# A nanobody against a leucine-rich repeat protein

The starting design is a 115-residue nanobody that sits against several helices and adjoining loops of its target, a leucine-rich repeat protein. All structures and outcomes here are computed predictions, so experiments might show different effects on binding.

Target sequence: MIPTDLYRYSPEQRQALADDPTTSPALLRQLAGDSLTWIKVSVASNPSTPEDVLCDLAHTGDTLLRLMIAENPSTPSDLLDELSLTDDPDILFALLTHPHTSDSLARSLGKRLHHIEQARG

Starting design: QVQLQESGGGLVQPGGSLRLSCAASGSGIRIYIWGWYRQPPGKQREWVATIEENGRIHYADSVKGRFAISRDNAKNTVYLQMNDLKPEDTAVYYCNALAPRRQSWGQGTQVTVSS

Backbone model:
């Protein structure tokens, strides 16, 4: 399969492709390598993004990308477990409300968030 | 919800400078990406610059070296210093903020560079 020549598209056009849930998995994989963070944010938020691409984006360590993945309804439970290894309250809150979060993780997250909120005042 | 208000637009001669500001209001504000966009007359909105929570900055090629994005986290405000302005910089300028769960857009501020 020949890669799409993405450098011919404007940043706006690349974001539109990344936002579109009908964009092919192969093209979403290409867009996940974009130099512009907000295009990667669109890929991380796309319900059609392949699980391996979500994992790759999460492993960059970027807090915003990890948050978007924690909010993506298609994210598998194993990746949600991995994302829970943080004290970031936005990520933990997203995980708490995620449909694929296990009951045991959800109970743990509730206690952890309550503690974090008390420490902040 | 984050509400955004731009200011600092106006009329300037070519070669001149303007500084745009955008203030966010709302409770519990955390902004992951601030962005500046512009819509030239008769054209689609285009990206100008972004600054991320971690301090990473990106510029569109057309403005590199002339525009500088910055922010003041204590004031929840982003700035765009625009130098060496050209007629093609004429546009309505919008700020954008990516916060948890939603992007927010301002109403826009007009910048006109008259030849």
């Amino acid at each position: 399969m020949i890669p799409t020549d993405l450098y011919r598209y404007s940043p706006e056009q690349r974001q539109a492709l990344a936002d579109d849930p009908t964009t092919s998995p192969a093209l979403l994989r290409q867009l996940a390598g974009d130099s512009l963070t907000w295009i990667k944010v669109s890929v991380a938020s796309n319900p059609s993004t392949p699980e391996d691409v979500l994992c790759d984006l999460a492993h960059t360590g970027d807090t915003l990308l990890r948050l978007m993945i924690a909010e993506n309804p298609s994210t598998p439970s194993d990746l949600l477990d991995e994302l829970s290894l943080t004290d970031d309250p936005d990520i933990l809150f997203a995980l708490l409300t995620h449909p694929h979060t296990s009951d045991s993780l959800a109970r743990s997250l509730g206690k952890r968030l309550h503690h974090i909120e008390q420490a902040r005042g | 919800q984050v509400q955004l208000q731009e200011s600092g637009g106006g009329l300037v001669q070519p070669g001149g400078s303007l500084r745009l500001s955008c203030a966010a209001s709302g409770s519990g504000i955390r902004i992951y990406i601030w962005g500046w966009y512009r819509q030239p007359p008769g054209k689609q909105r285009e990206w100008v610059a972004t600054i991320e929570e971690n301090g990473r900055i990106h510029y569109a090629d057309s403005v590199k070296g002339r525009f500088a994005i910055s922010r003041d986290n204590a004031k929840n405000t982003v700035y765009l210093q625009m130098n060496d302005l050209k007629p093609e910089d004429t546009a309505v300028y919008y700020c954008n903020a990516l916060a948890p769960r939603r992007q927010s857009w301002g109403q826009g501020t007009q910048v006109t560079v008259s030849s």

Residues are numbered sequentially along each chain, not by an antibody scheme. The binder uses all three of its variable loops. In CDR1, Arg30 pairs with target Asp88 and Asp90, while Tyr32 and Ile33 together cover target Trp38, Leu64 and Leu67. CDR2 lies along target Leu36 to Trp38, and CDR3 reaches target Leu64 and Asp90. The binder's framework adds Trp47, against target Pro11, Leu36 and Trp38.

## CDR1 and CDR3

What happens on changing arginine 30 to lysine, where the arginine forms salt bridges with target Asp88 and Asp90? The variant is expected to be a weaker binder than the start. Lys30 pairs only with Asp90, although binder Pro100 and Arg101 gain contacts with target Leu67 and Glu71. Arginine's broad charged tip probably spans two carboxylates better than lysine's single amine.

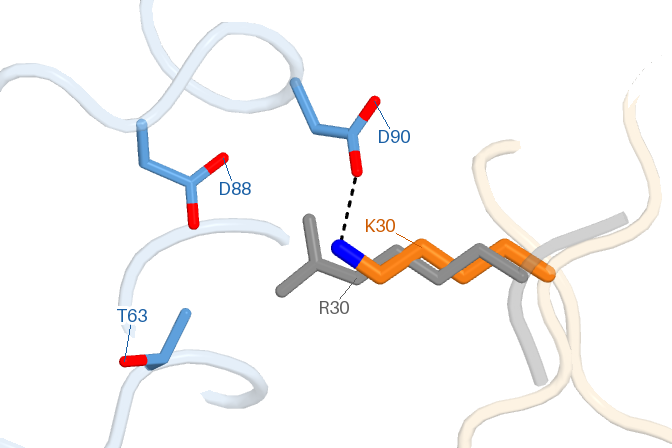
Arginine 30 (gray) to lysine (orange), with target Thr63, Asp88 and Asp90 (blue). These views use one predicted model apiece and draw its polar contacts as dashes; the text goes by what most predictions agree on, which may be fewer bonds.

What about leucine 98 to isoleucine with proline 100 to arginine? The old residues rest against target Leu64 and Asp90, respectively. Predicted binding is about the same, and neither change is kept. Ile98 only grazes Leu64, while Arg100 forms a salt bridge with target Glu71 and contacts Asp90 and Phe93. A gain and a loss may cancel.

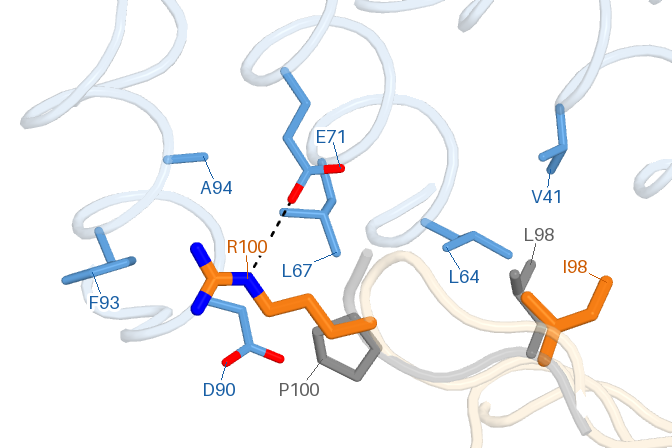
Leucine 98 to isoleucine and proline 100 to arginine, near target Leu64, Glu71, Asp90 and Phe93.

How does isoleucine 33 to tyrosine fare with leucine 98 to valine? Both original residues touch target Leu64, and Ile33 also meets target Trp38. A much weaker binder is expected. No reliable binding position emerges; tyrosine may crowd this patch, but the two effects cannot be separated.

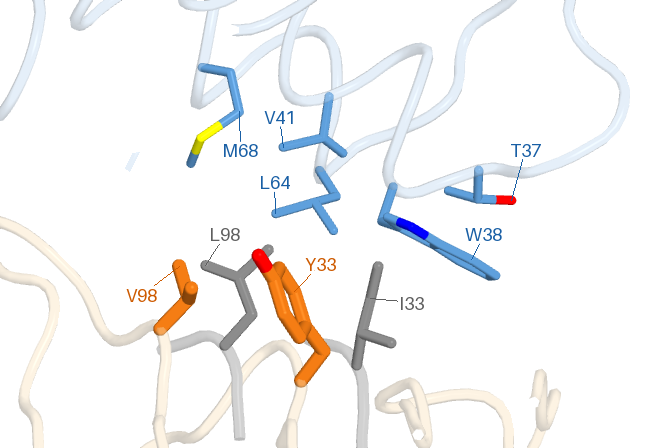
Isoleucine 33 to tyrosine and leucine 98 to valine, near target Trp38 and Leu64.

What follows from arginine 30 to histidine and tyrosine 32 to isoleucine? Beside the arginine's salt bridges, the tyrosine covers target Leu64 and Leu67 and hydrogen-bonds to Asp90. This pair is expected to bind much more weakly. Its placement is uncertain, perhaps because both polar links to Asp90 are disturbed.

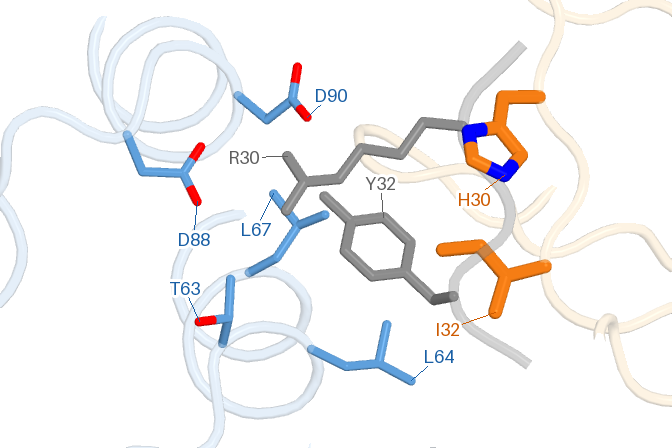
Arginine 30 to histidine and tyrosine 32 to isoleucine, near target Leu64, Leu67, Asp88 and Asp90.

And arginine 30 to threonine with leucine 98 to histidine, replacing partners of the target's two aspartates and Leu64? The prediction is a far weaker binder. Thr30 holds no lasting contact, and His98 only brushes target Val41. Lost charge pairing and lost hydrophobic contact probably both contribute.

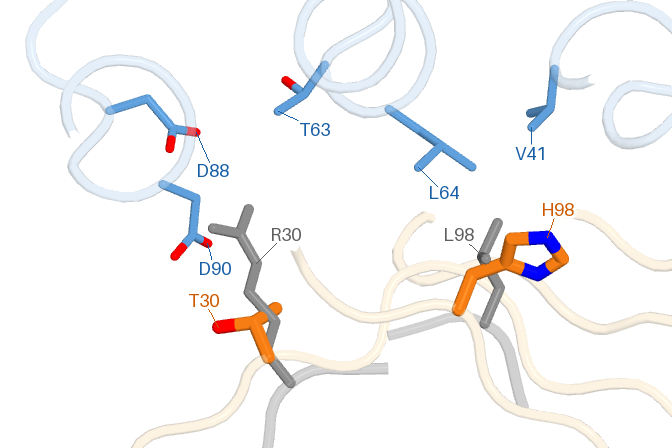
Arginine 30 to threonine and leucine 98 to histidine, near target Val41, Leu64, Asp88 and Asp90.

## CDR2 and the other loops

What comes of arginine 30 to glycine, tyrosine 32 to phenylalanine and arginine 56 to lysine? The first two residues share target Asp90, while Arg56 bonds to target Thr37 and Asp62. Binding is expected to be much weaker. The complex is poorly defined, possibly because CDR1 loses both a charge and a hydroxyl.

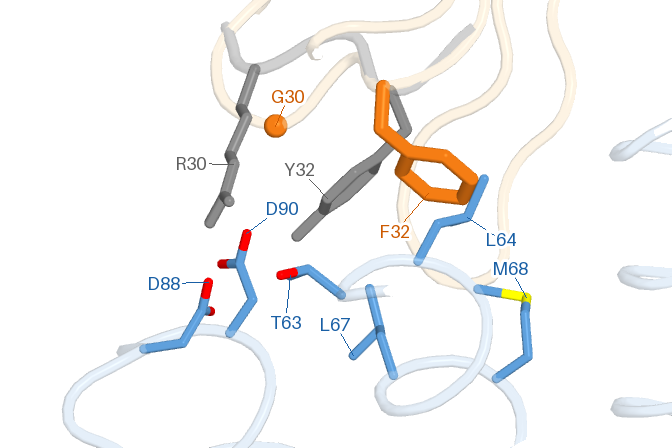
Arginine 30 to glycine and tyrosine 32 to phenylalanine, overlaid on the earlier pose near target Leu64, Asp88 and Asp90.

How do arginine 30 to lysine, glutamate 52 to tyrosine and arginine 56 to histidine combine? Arg30 holds the target's aspartate pair, and the other two hydrogen-bond to target Thr37. A far weaker binder is expected. With no dependable structure, contacts cannot apportion the loss, though Lys30 was already unfavorable alone.

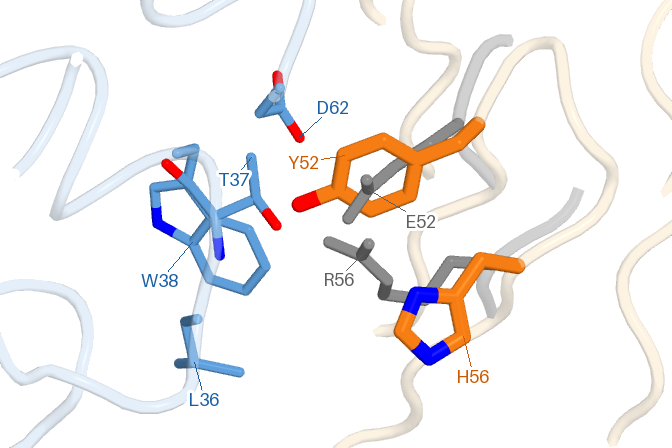
Glutamate 52 to tyrosine and arginine 56 to histidine, overlaid on the earlier pose near target Thr37 and Asp62.

What does histidine 58 to aspartate do, where the histidine leans on target Leu36? This variant is expected to be a stronger binder and replaces the start as the best design so far. Asp58 still touches Leu36, while binder Arg56 trades its salt bridge with target Asp62 for a hydrogen bond to the target's Ser35 backbone. The new negative charge may help redirect that arginine.

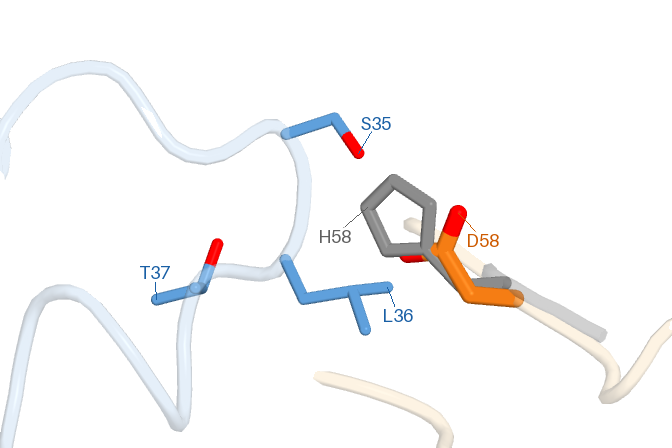
Histidine 58 to aspartate, with target Ser35, Leu36 and Thr37.

With binder Asp58 in place, what about arginine 30 to leucine, tyrosine 32 to phenylalanine and threonine 50 to serine? The first two residues bond to target Asp90, and Thr50 touches target Trp38. This round gives a much weaker predicted binder. It cannot be placed reliably, and the removal of polar groups from CDR1 is again a plausible cause.

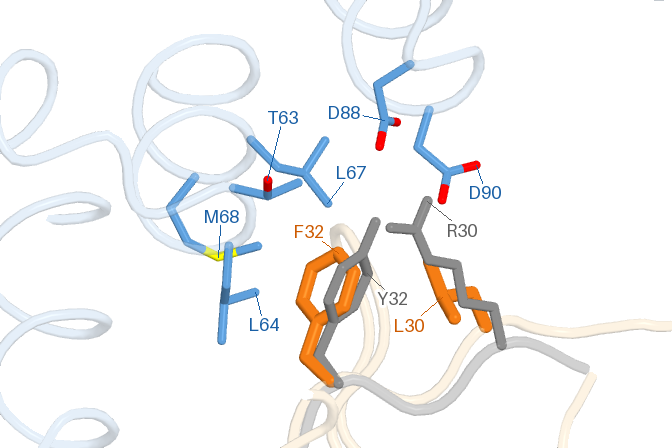
Arginine 30 to leucine and tyrosine 32 to phenylalanine, overlaid on the earlier pose near target Leu67, Asp88 and Asp90.

What is the effect of glutamate 52 to threonine plus arginine 101 to glutamate? In the best design so far, Glu52 hydrogen-bonds to target Thr37 and Arg101 lies against target Phe93. Much weaker binding is expected. The arrangement is too uncertain for contacts to explain why.

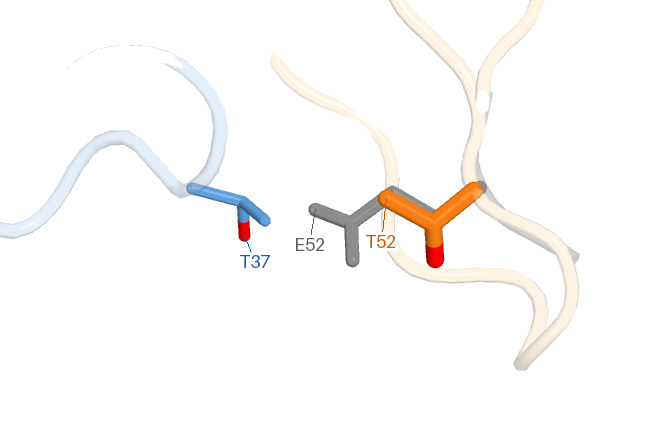
Glutamate 52 to threonine in the paired change, with target Thr37.

And glutamate 52 to threonine alone? Besides bonding to target Thr37, the glutamate sits near the like charge of target Asp62. This too is expected to be a much weaker binder. Thr52 touches Thr37 without the hydrogen bond, and binder Leu98 leaves target Leu64. New contacts from binder Tyr32 and Arg101 to target Asp90 and Thr97 apparently cannot compensate.

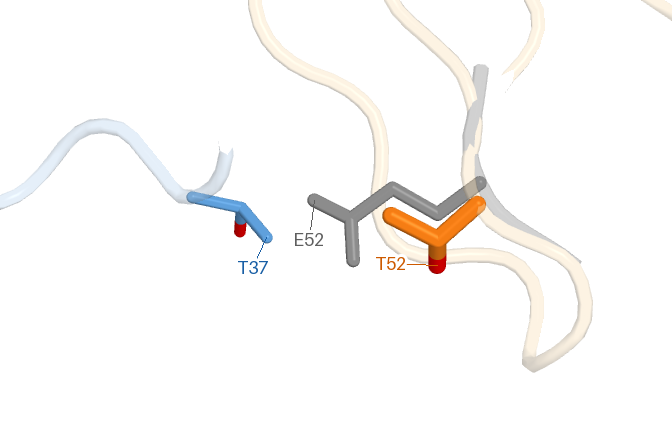
Glutamate 52 to threonine alone, with target Thr37.

How does glutamate 52 to serine fare at that same contact with target Thr37? Again the expectation is a far weaker binder. Ser52 scarcely reaches Thr37. Both short replacements suggest that glutamate's reach and hydrogen bond outweigh any repulsion from target Asp62.

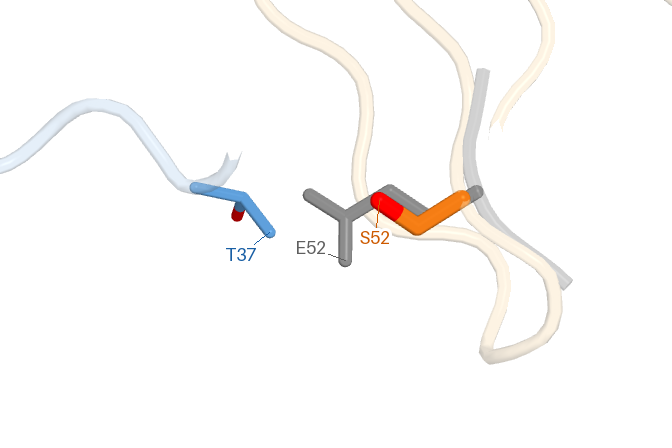
Glutamate 52 to serine, with target Thr37.

What results from arginine 56 to lysine with proline 100 to alanine? The arginine bonds to the target's Ser35 backbone, and the proline meets target Asp90. A stronger binder is expected, and both changes carry forward. Lys56 keeps the backbone bond, Ala100 lightly touches target Leu67 and Asp90, and binder Arg101 gains packing and a salt bridge with target Glu71. Removing proline may let CDR3 adjust, though neither change is tested alone.

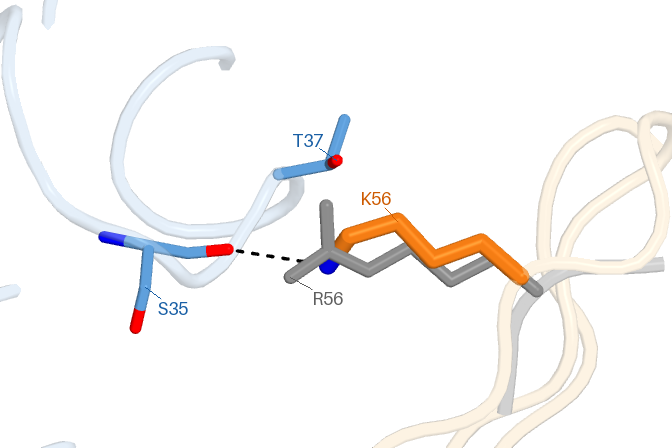
Arginine 56 to lysine, with target Ser35 and Thr37.

## The hydrophobic patch and its rim

What happens with tyrosine 32 to phenylalanine, isoleucine 33 to proline and aspartate 58 to asparagine? The first two residues cover target Trp38, Leu64 and Leu67, and the third touches target Leu36. The variant is expected to bind far more weakly. No clear docking is found; proline may distort CDR1, and phenylalanine lacks the hydroxyl for target Asp90.

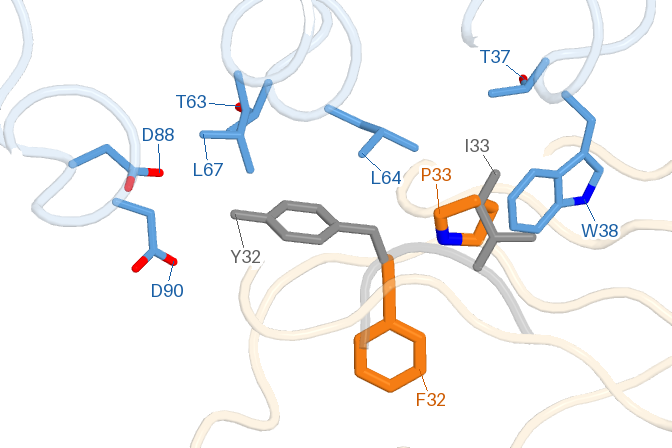
Tyrosine 32 to phenylalanine and isoleucine 33 to proline, near target Trp38, Leu64, Leu67 and Asp90.

What about tyrosine 32 to valine, lysine 56 to serine and arginine 101 to leucine? The old residues engage the target's leucine patch, Ser35 backbone and Glu71, respectively. A much weaker binder is predicted. Its position is unresolved, but these smaller, uncharged side chains could give up contacts in all three loops.

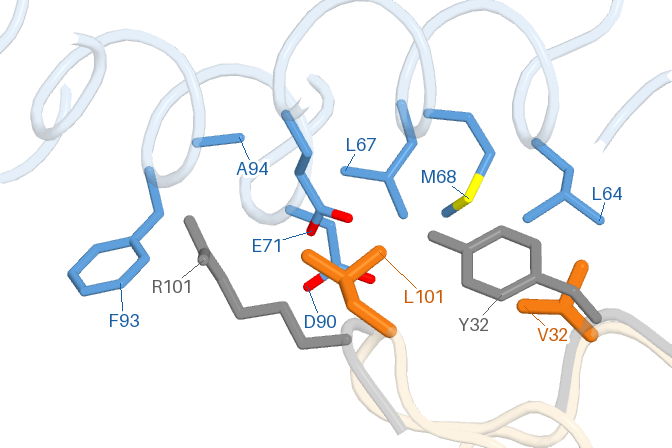
Tyrosine 32 to valine and arginine 101 to leucine, overlaid on the earlier pose near target Leu64, Leu67 and Glu71.

How do isoleucine 33 to leucine, alanine 99 to leucine and glutamine 103 to leucine fare? Only Ile33 has steady contacts, with target Trp38 and Leu64. The result is expected to be a stronger binder, and all three changes are kept. Leu33 also reaches target Thr37. Binder Tyr32, Tyr37 and Glu52 gain packing against target Asp90, Trp38 and Leu64, respectively, while binder Arg101 loses its salt bridge. Leucine's shape may fit position 33 better, but the other two leucines could act indirectly despite making no steady contact.

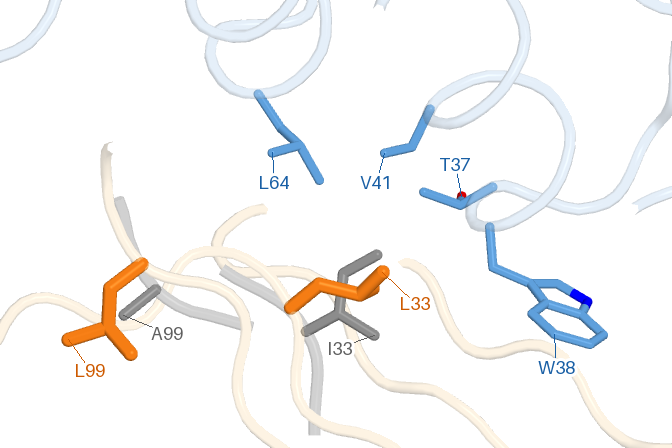
Isoleucine 33 to leucine and alanine 99 to leucine, with target Thr37, Trp38, Val41 and Leu64.

What does alanine 100 to phenylalanine do, where the alanine now rests on target Asp90? An about equally strong binder is expected, so alanine stays. Phe100 contacts target Leu67, Asp90 and Phe93, and binder Arg101 regains its salt bridge with target Glu71. Losses may offset this, as binder Tyr37 and Leu98 leave target Trp38 and Met68.

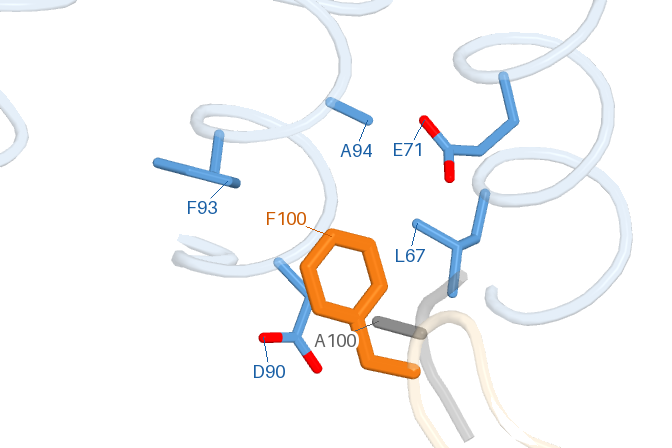
Alanine 100 to phenylalanine, with target Leu67, Glu71, Asp90 and Phe93.

## The whole interface

The best design overall carries six changed residues: Leu33, Lys56, Asp58, Leu99, Ala100 and Leu103. It is expected to be a much stronger binder than the start, and its interface is predicted with confidence.

Final design: QVQLQESGGGLVQPGGSLRLSCAASGSGIRIYLWGWYRQPPGKQREWVATIEENGKIDYADSVKGRFAISRDNAKNTVYLQMNDLKPEDTAVYYCNALLARRLSWGQGTQVTVSS

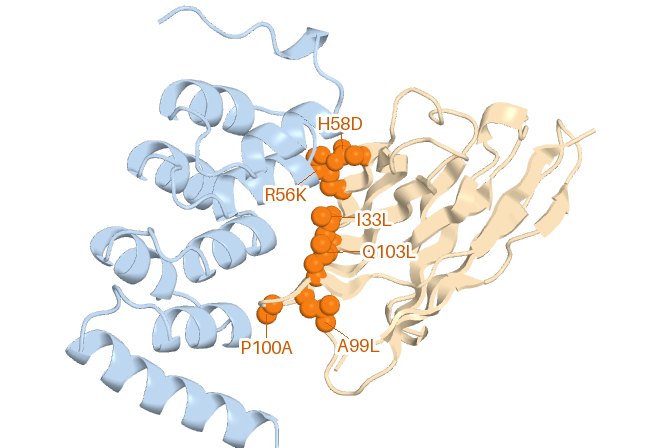
The final complex, with the target pale blue, the binder pale orange and the changed side chains as orange spheres.

The predictions favor hydrophobic cover for target Trp38, Leu64 and Leu67, supplied by binder Tyr32 and Leu33 and the unvaried framework residues Tyr37 and Trp47. Around this patch, they favor polar side chains with reach: binder Arg30 toward target Asp88 and Asp90, binder Glu52 toward target Thr37, and lysine or arginine at binder position 56 toward the target's Ser35 backbone. Nearby, aspartate is preferred to histidine at binder position 58. In CDR3, Leu98 and Arg101 meet target Met68 and Glu71, while position 100 accepts varied side chains.

The clearest things to avoid are shortening binder Glu52 and replacing binder Arg30, even with lysine. Every variant lacking Tyr32 is also predicted to bind much more weakly, although each carries other changes, so the safer choice is to keep both its ring and its hydroxyl.